Reading the interface between a minibinder and a DUF4404 protein

An aspartate on the last helix of the target offers its carboxylate to the binder, flanked by the nonpolar side chains of a leucine and an alanine. The target is a DUF4404 domain-containing protein from Chlorobiaceae, possibly a single domain of it, and the binder is a 79-residue minibinder. Every structure and outcome here is a computed view of the interface, and none is a laboratory measurement.

Target sequence: MEKQRLRELLKQLHQELEQTNTVDESTGEVLADLKEDINRLVQEETTIEDEQEGLTERLNDAVGHFEEDHPKLSMVMQHVLDSLARMGF

Starting binder: SIVAELSSAFVSATEAIFQNGTPETYEQARRVRFQMERALRELEGQPESDETRRRIRFLEGWLDRAGRLEERERRNASQ

In silico complex, binder last:
Amino acid sequence: MEKQRLRELLKQLHQELEQTNTVDESTGEVLADLKEDINRLVQEETTIEDEQEGLTERLNDAVGHFEEDHPKLSMVMQHVLDSLARMGF
Amino acid sequence: SIVAELSSAFVSATEAIFQNGTPETYEQARRVRFQMERALRELEGQPESDETRRRIRFLEGWLDRAGRLEERERRNASQ
């Protein structure tokens, strides 16, 4: 239930990240770091239990970078954060 | 937990704004912001622990988002 919802949200986030382009260097670096972290989780190369604290911190920072120019991406990020909070992270 | 409940309430409010940002949707987000501020103050009054620190940081993140959301509303309403 909660893990399945999080997995689906992470796949959606991965898709949105892959479709996102930016010319701003700072935002591009945040985007690249997130793509790598999310890809490892989607490919099951790591677990959410091992990565949740770092993922939470990174997503908290990233929402501000994307909320004006990429509102859909930011919204998906917020749903991931909510799912983590509901799982007790 | 109260953090999980407030997180879900805020995300629901921001989702509603994203789909159709009416004054009612922004008012709902402000109500949740008020609740998050009260919850943060209660957590700050508790003995420090790893869990309490994580919950405080999580709420602070949501409150930052709420502030930016309200600033955007003000910006959009100005001429």

At the start, binder helix 1 lies along target M75, Q78, H79, D82 and R86, with binder S7 and S8 hydrogen bonding to that aspartate, D82. On helix 3, binder F58 and W62 cover target L81, while binder R68 and R75 form salt bridges with target E67 and E68. All swaps are in the binder, and each variant is built on and compared with the baseline, the best design so far.

1. What does A4E/S7N/E15T/F18K do to predicted affinity for the target? Result: It lowers it sharply, and the baseline stays. No reliable bound arrangement emerges. These helix 1 swaps put charges where binder A4 rests on target R86 and binder F18 on target P71, K72 and M75, and alter the hydrogen bond partners of target D82 and H79. Any of them could be responsible.

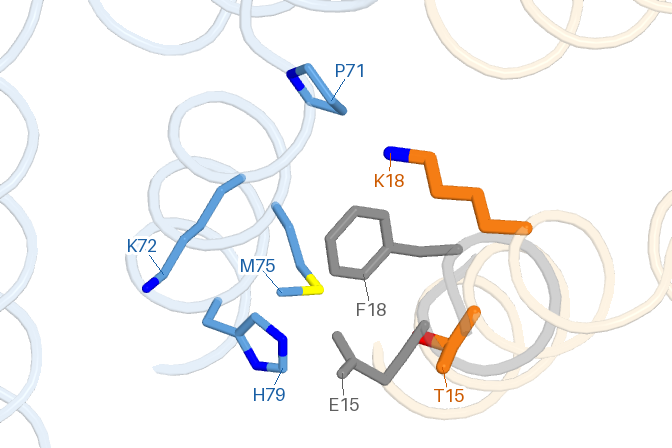
F18K and E15T near target P71, K72, M75 and H79, with old side chains gray, new ones orange and target residues blue. The close-ups each come from a single predicted structure, whose polar contacts are dashed; only those that persist from model to model count as bonds in the text.

2. Does F58W weaken the modelled interaction? Result: No, it is predicted to tighten, and F58W is carried forward. On helix 3, the phenylalanine contacts target T56, L81 and A85. Tryptophan keeps these and reaches L84 and F89, so its larger ring probably covers this nonpolar patch more fully. Binder R54 and R57 also engage the target's tail, although binder S7 and T14 lose hydrogen bonds.

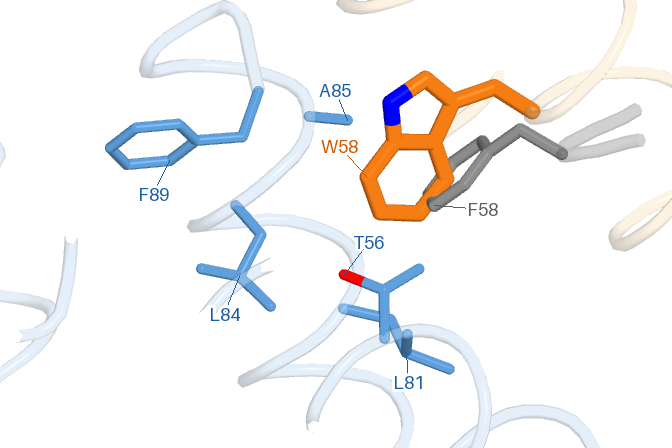
F58W with target T56, L81, L84, A85 and F89.

3. Tighter or looser predicted binding after F18I/R54L? Result: Looser, so neither swap is kept. Binder I18 still meets target P71 and M75, but a branched side chain may fit there less well than a flat ring. On helix 3, L54 keeps target F89 and loses G88, and binder R57 gives up its bond to the F89 backbone.

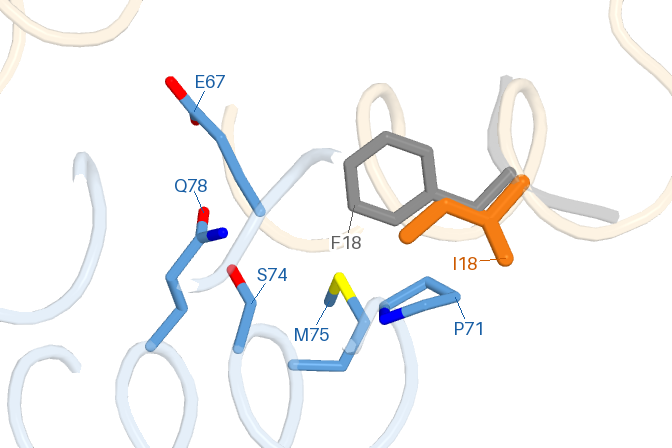
F18I with target E67, P71, S74, M75 and Q78.

4. Statement: S8Y/F10W would impair recognition of the target. True? Result: True, predicted recognition is badly impaired, and the baseline stays. Binder Y8 retains the backbone hydrogen bond to target D82 but loses serine's side-chain bonds to D82 and R86. Binder W10, like the phenylalanine before it, only grazes target Q78. Helix 1 may have little room for the added bulk.

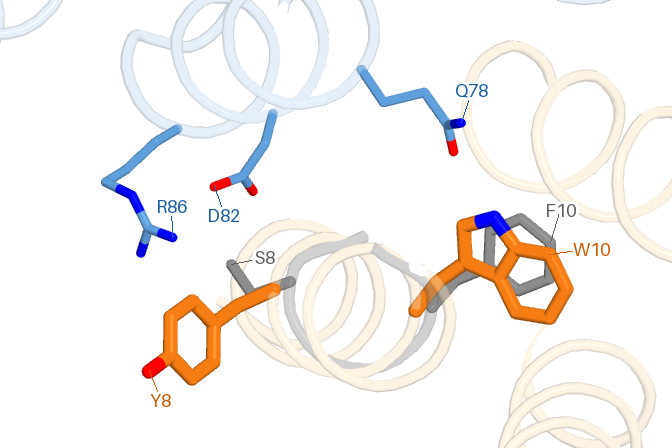
S8Y and F10W with target Q78, D82 and R86.

5. What does S8T/W58F do to computed affinity? Result: It leaves it about unchanged, and the baseline keeps S8 and W58. Binder F58 loses target L84 and F89, while binder T8 bonds to target D82 but not R86. Undoing variant 2 might be expected to cost something. The threonine, or regained contacts such as binder S7 with target D82, may compensate.

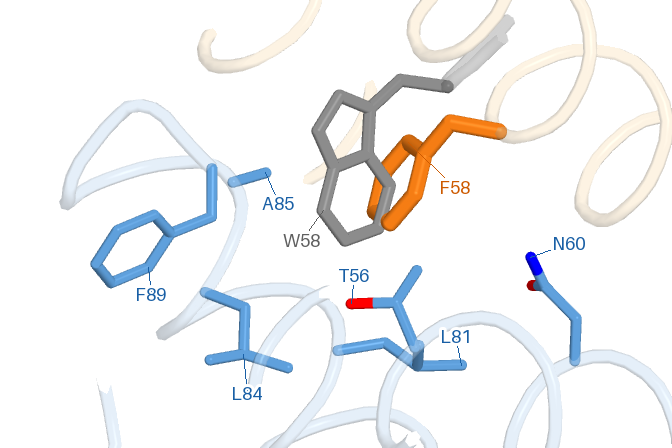
W58F with target T56, N60, L81, L84, A85 and F89.

6. Does A4S/R57E/L69F/R75V weaken the predicted interaction? Result: Yes, greatly, and the variant is dropped. The binder cannot be placed with confidence. In the baseline, binder R57 bonds to the backbone of target F89 and binder R75 pairs with target E68. Removing both arginines and adding a carboxylate plausibly suits this acidic surface poorly, though the other swaps may contribute.

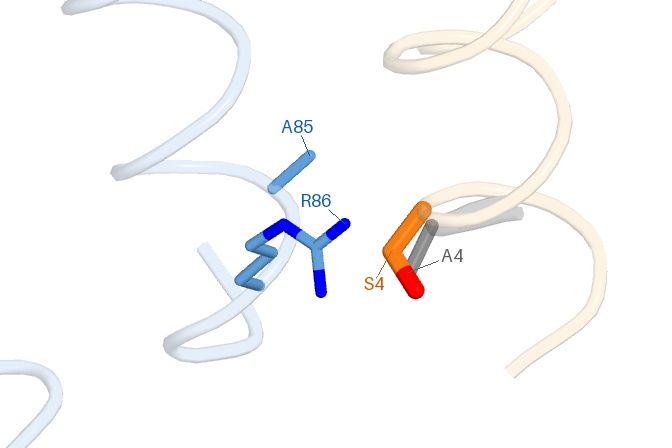
A4S with target A85 and R86.

7. Tighter or looser modelled binding after S7Y/F10T? Result: Far looser, so the baseline stands. Binder S7 sits lightly against target D82 and A85, where tyrosine may not fit, and threonine removes the ring that skims target Q78. With no dependable structure for the complex, either explanation is a guess.

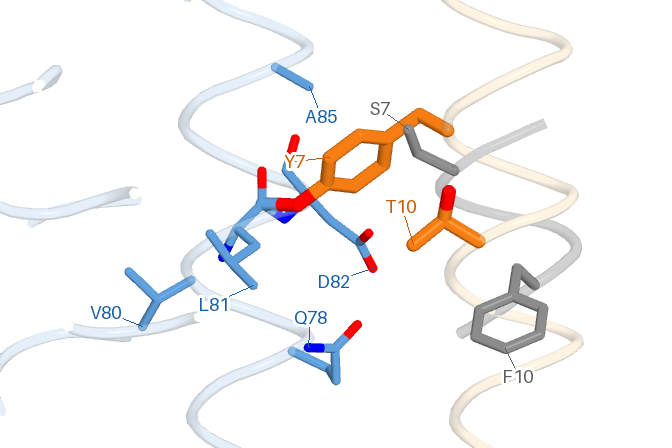
S7Y and F10T with target Q78, V80, L81, D82 and A85.

8. Statement: F10M/W62L would impair recognition of the target. True? Result: True, recognition is predicted to suffer severely, and both swaps are discarded. No convincing complex forms. The baseline's W62 lies against target L81, while its F10 hardly reaches the target. Losing both rings together may disturb the binder's own packing as well as the interface.

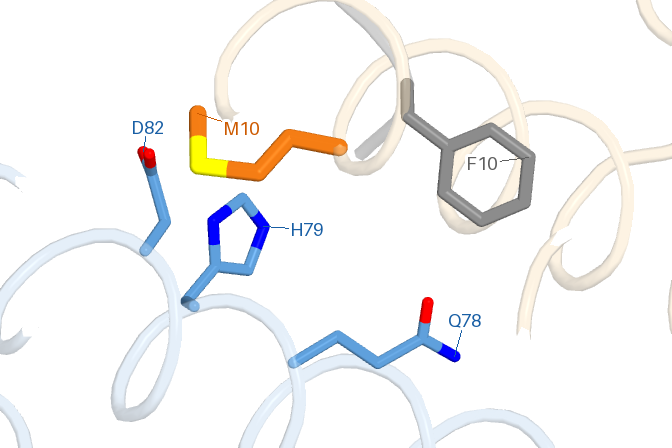
F10M, with the variant laid onto the earlier design's pose, beside target Q78, H79 and D82.

9. What does V11N/R68H do to expected affinity? Result: It lowers it steeply, and the baseline is retained. The binder's placement becomes uncertain. Asparagine brings a polar amide where binder V11 meets target Q78 and H79. Histidine, shorter and mostly neutral, is unlikely to preserve the salt bridge from binder R68 to target E67.

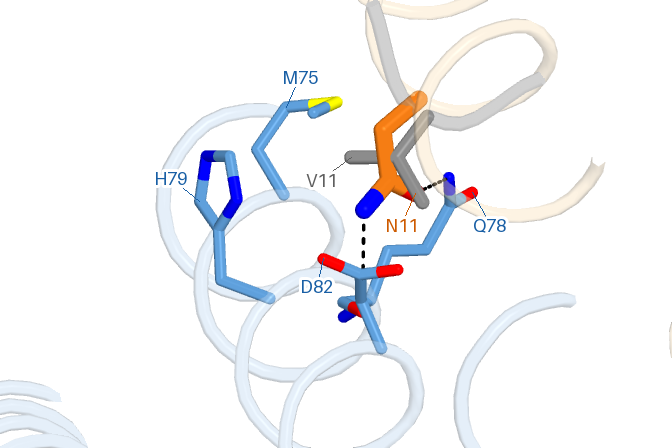
V11N with target M75, Q78, H79 and D82.

10. Does V11T/D64E weaken the modelled interaction? Result: No, it is predicted to tighten, and both swaps join the baseline. Binder T11 keeps target Q78 and H79 and adds D82, perhaps because threonine preserves valine's branched shape while better suiting polar neighbors. Binder S7 regains its bond to D82 as S8 loses its side-chain bonds. Position 64 on helix 3 makes no lasting target contact before or after, but its share cannot be separated out.

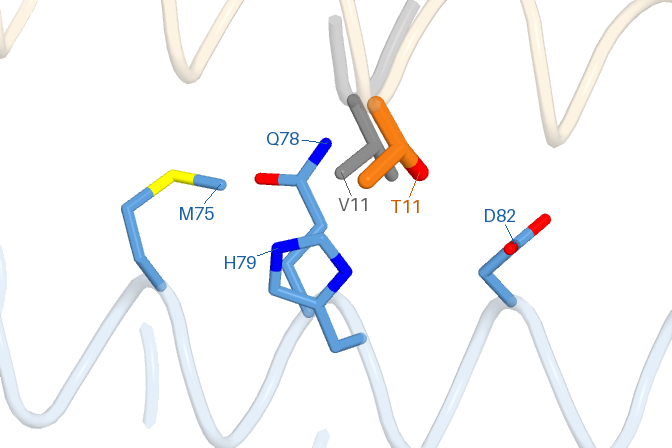
V11T with target M75, Q78, H79 and D82.

11. Tighter or looser predicted binding after S7H? Result: Much looser, so serine stays. Histidine still bonds to target D82 and adds contact with its backbone and with L81. Farther along helix 1, however, binder T11 loses target D82, binder E15 loses its bond to H79, and binder F18 leaves M75. The larger side chain seems to gain local contacts by unseating the rest of the helix.

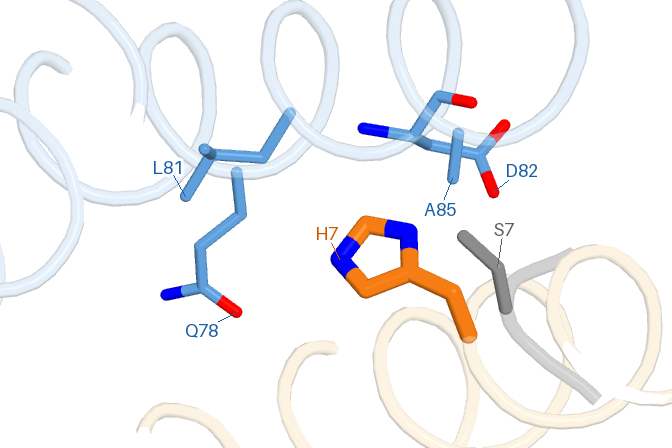
S7H with target Q78, L81, D82 and A85.

12. Statement: A4P/S7N/R54S/W58H would impair recognition of the target. True? Result: True, computed recognition is far poorer, and nothing is kept. Binder S54 and H58 both bond to the backbone of target F89, but histidine gives up target T56, L81 and L84. On helix 1, P4 and N7 only brush the target. The new hydrogen bonds apparently cannot repay these losses.

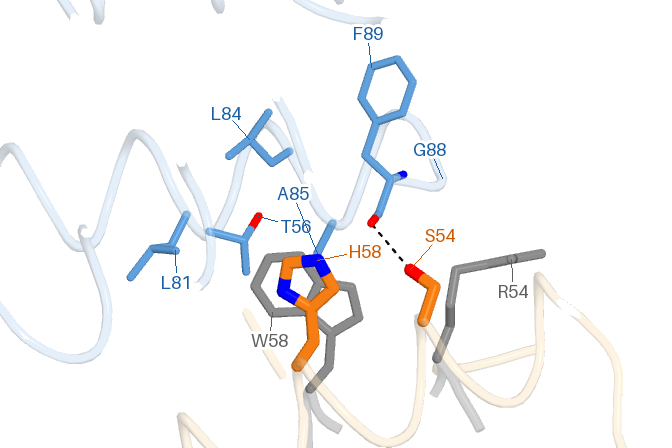
W58H and R54S with target T56, L81, L84, A85, G88 and F89.

13. What does V3N/W58M do to predicted affinity? Result: It lowers it greatly, and the baseline holds. Of the whole patch under binder W58, methionine retains just a glancing contact with target F89. Binder V3 is marginal to the interface to begin with, so the lost ring is the likelier cause: a flexible nonpolar chain seems a poor substitute for it.

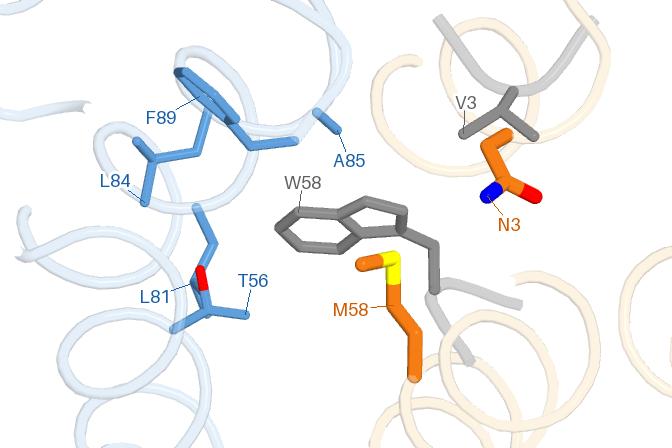
W58M and V3N with target T56, L81, L84, A85 and F89.

14. Does W58R/R65M weaken the computed interaction? Result: Yes, by a wide margin, and the variant is set aside. Binder R58 bonds to the backbone of target F89 but abandons the nonpolar patch, probably a poor home for a charge. Binder M65 keeps target V63 and adds Q78, while binder R68 loses its salt bridge to target E67.

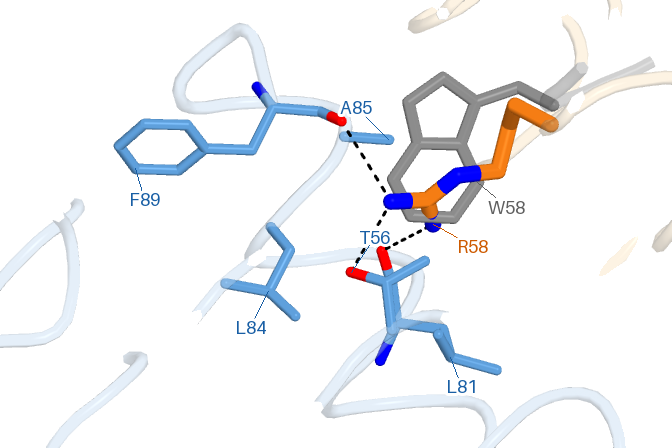
W58R with target T56, L81, L84, A85 and F89.

15. Tighter or looser expected binding after A4Y/S7N/F10Q/E15F? Result: Far looser, and the baseline is unchanged. There is no trustworthy complex from which to read new contacts. Phenylalanine cannot replace the hydrogen bond from binder E15 to target H79, and tyrosine may crowd target R86, but no single swap can be blamed.

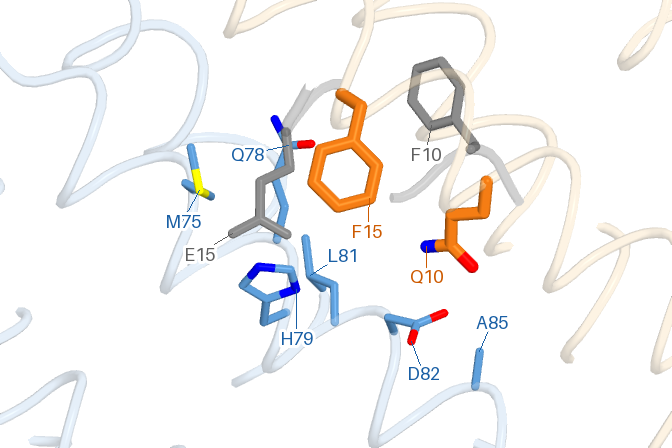
E15F and F10Q with target M75, Q78, H79, L81, D82 and A85.

16. Statement: V3I/S7N/I17V/T25A would impair recognition of the target. True? Result: True, predicted recognition falls markedly, and the swaps are dropped. Binder N7 rests on target A85 instead of bonding to D82, and binder T11 and E15 lose the same contacts as in variant 11. The other new residues have no stable target contact, which points toward S7N, although effects on the binder's fold remain possible.

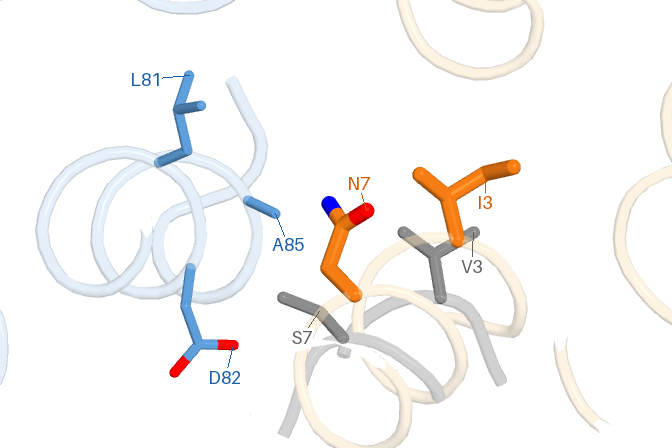
S7N and V3I with target L81, D82 and A85.

17. What does F18Y/Q46L/G61L/W62L do to modelled affinity? Result: It raises it, and all four swaps are carried forward. Binder Y18 keeps target P71 and M75 and adds hydrogen bonds to E67, S74 and Q78, as suits a ring tipped with a hydroxyl. On helix 3, L61 engages target N60, which glycine does not, while L62 loses target L81. Binder L46, in a loop, makes no steady contact. Y18 and L61 are the likeliest contributors, though neither is isolated. W62L, also present in variant 8, is evidently tolerable in this company.

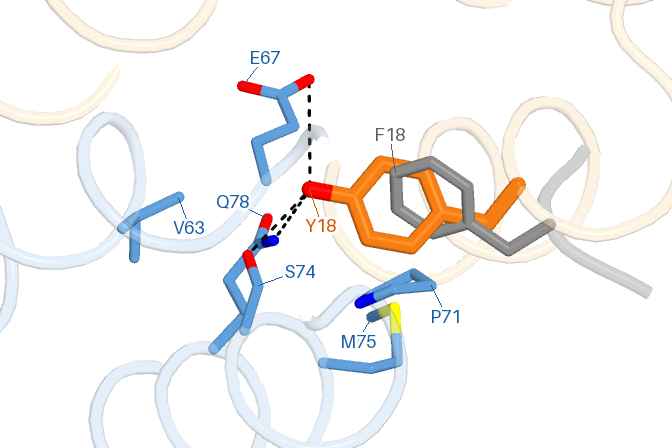
F18Y with target V63, E67, P71, S74, M75 and Q78.

18. Does R54I weaken the predicted interaction? Result: No, it is essentially unaffected, and the baseline keeps arginine. Isoleucine only skims target G88 and F89, where binder R54 lies closely. Binder S8 loses its hydrogen bonds while binder T11 gains one to target D82. Position 54 appears tolerant, which suggests that F18I may account for the loss in variant 3.

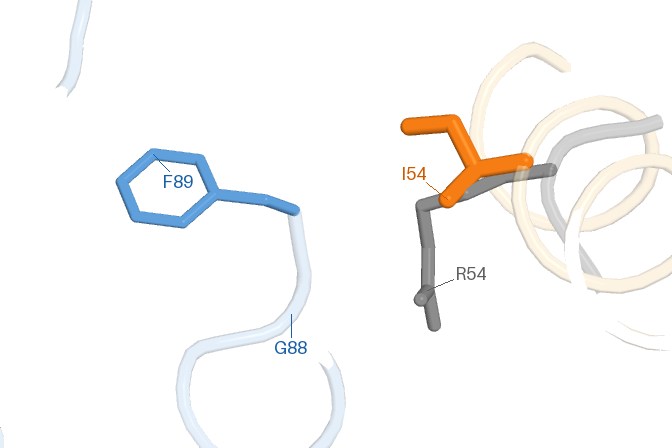
R54I with target G88 and F89.

The best design is variant 17, which carries V11T/F18Y/Q46L/F58W/G61L/W62L/D64E. It is predicted to bind far better than the start, with a confidently modelled interface.

Final binder: SIVAELSSAFTSATEAIYQNGTPETYEQARRVRFQMERALRELEGLPESDETRRRIRWLELLLERAGRLEERERRNASQ

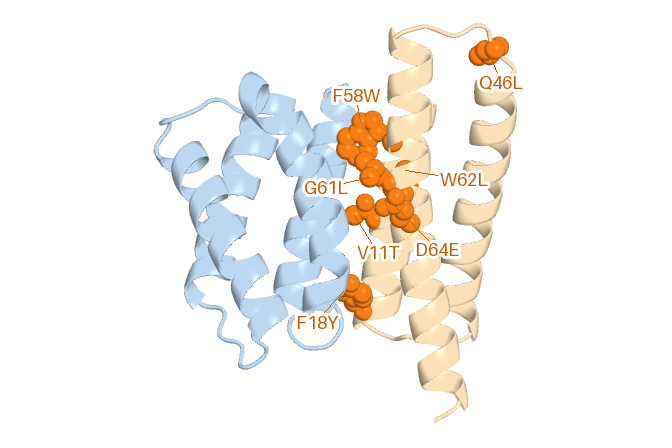
The whole final complex, with the target pale blue, the binder pale orange and side chains that differ from the start as orange spheres.

The predictions favor an aromatic anchor near each end of the site. At binder position 58, tryptophan best covers target T56, L81, L84, A85 and F89, and it is the only improvement isolated by a single swap. Phenylalanine is workable there. At binder position 18, the favored design has tyrosine, combining packing against target P71 and M75 with hydrogen bonds to the polar residues around them.

Near target D82, the predictions favor small hydroxyl side chains: serine at binder positions 7 and 8 and threonine at 11. Their individual hydrogen bonds come and go, so fit may matter more than any one bond. Along helix 3 of the final design, L61, E64, R65 and R68 gather around target N60, while binder R57, R72 and R75 pair with target E57, E67 and E68, respectively.

The clearest thing to avoid is a larger residue at binder position 7, since every variant with histidine, asparagine or tyrosine there is predicted to bind far worse. On the evidence of combined swaps, the predictions also disfavor histidine, methionine or arginine at 58, added bulk at 8 and 10, and removal of the arginines that face the target's acidic residues.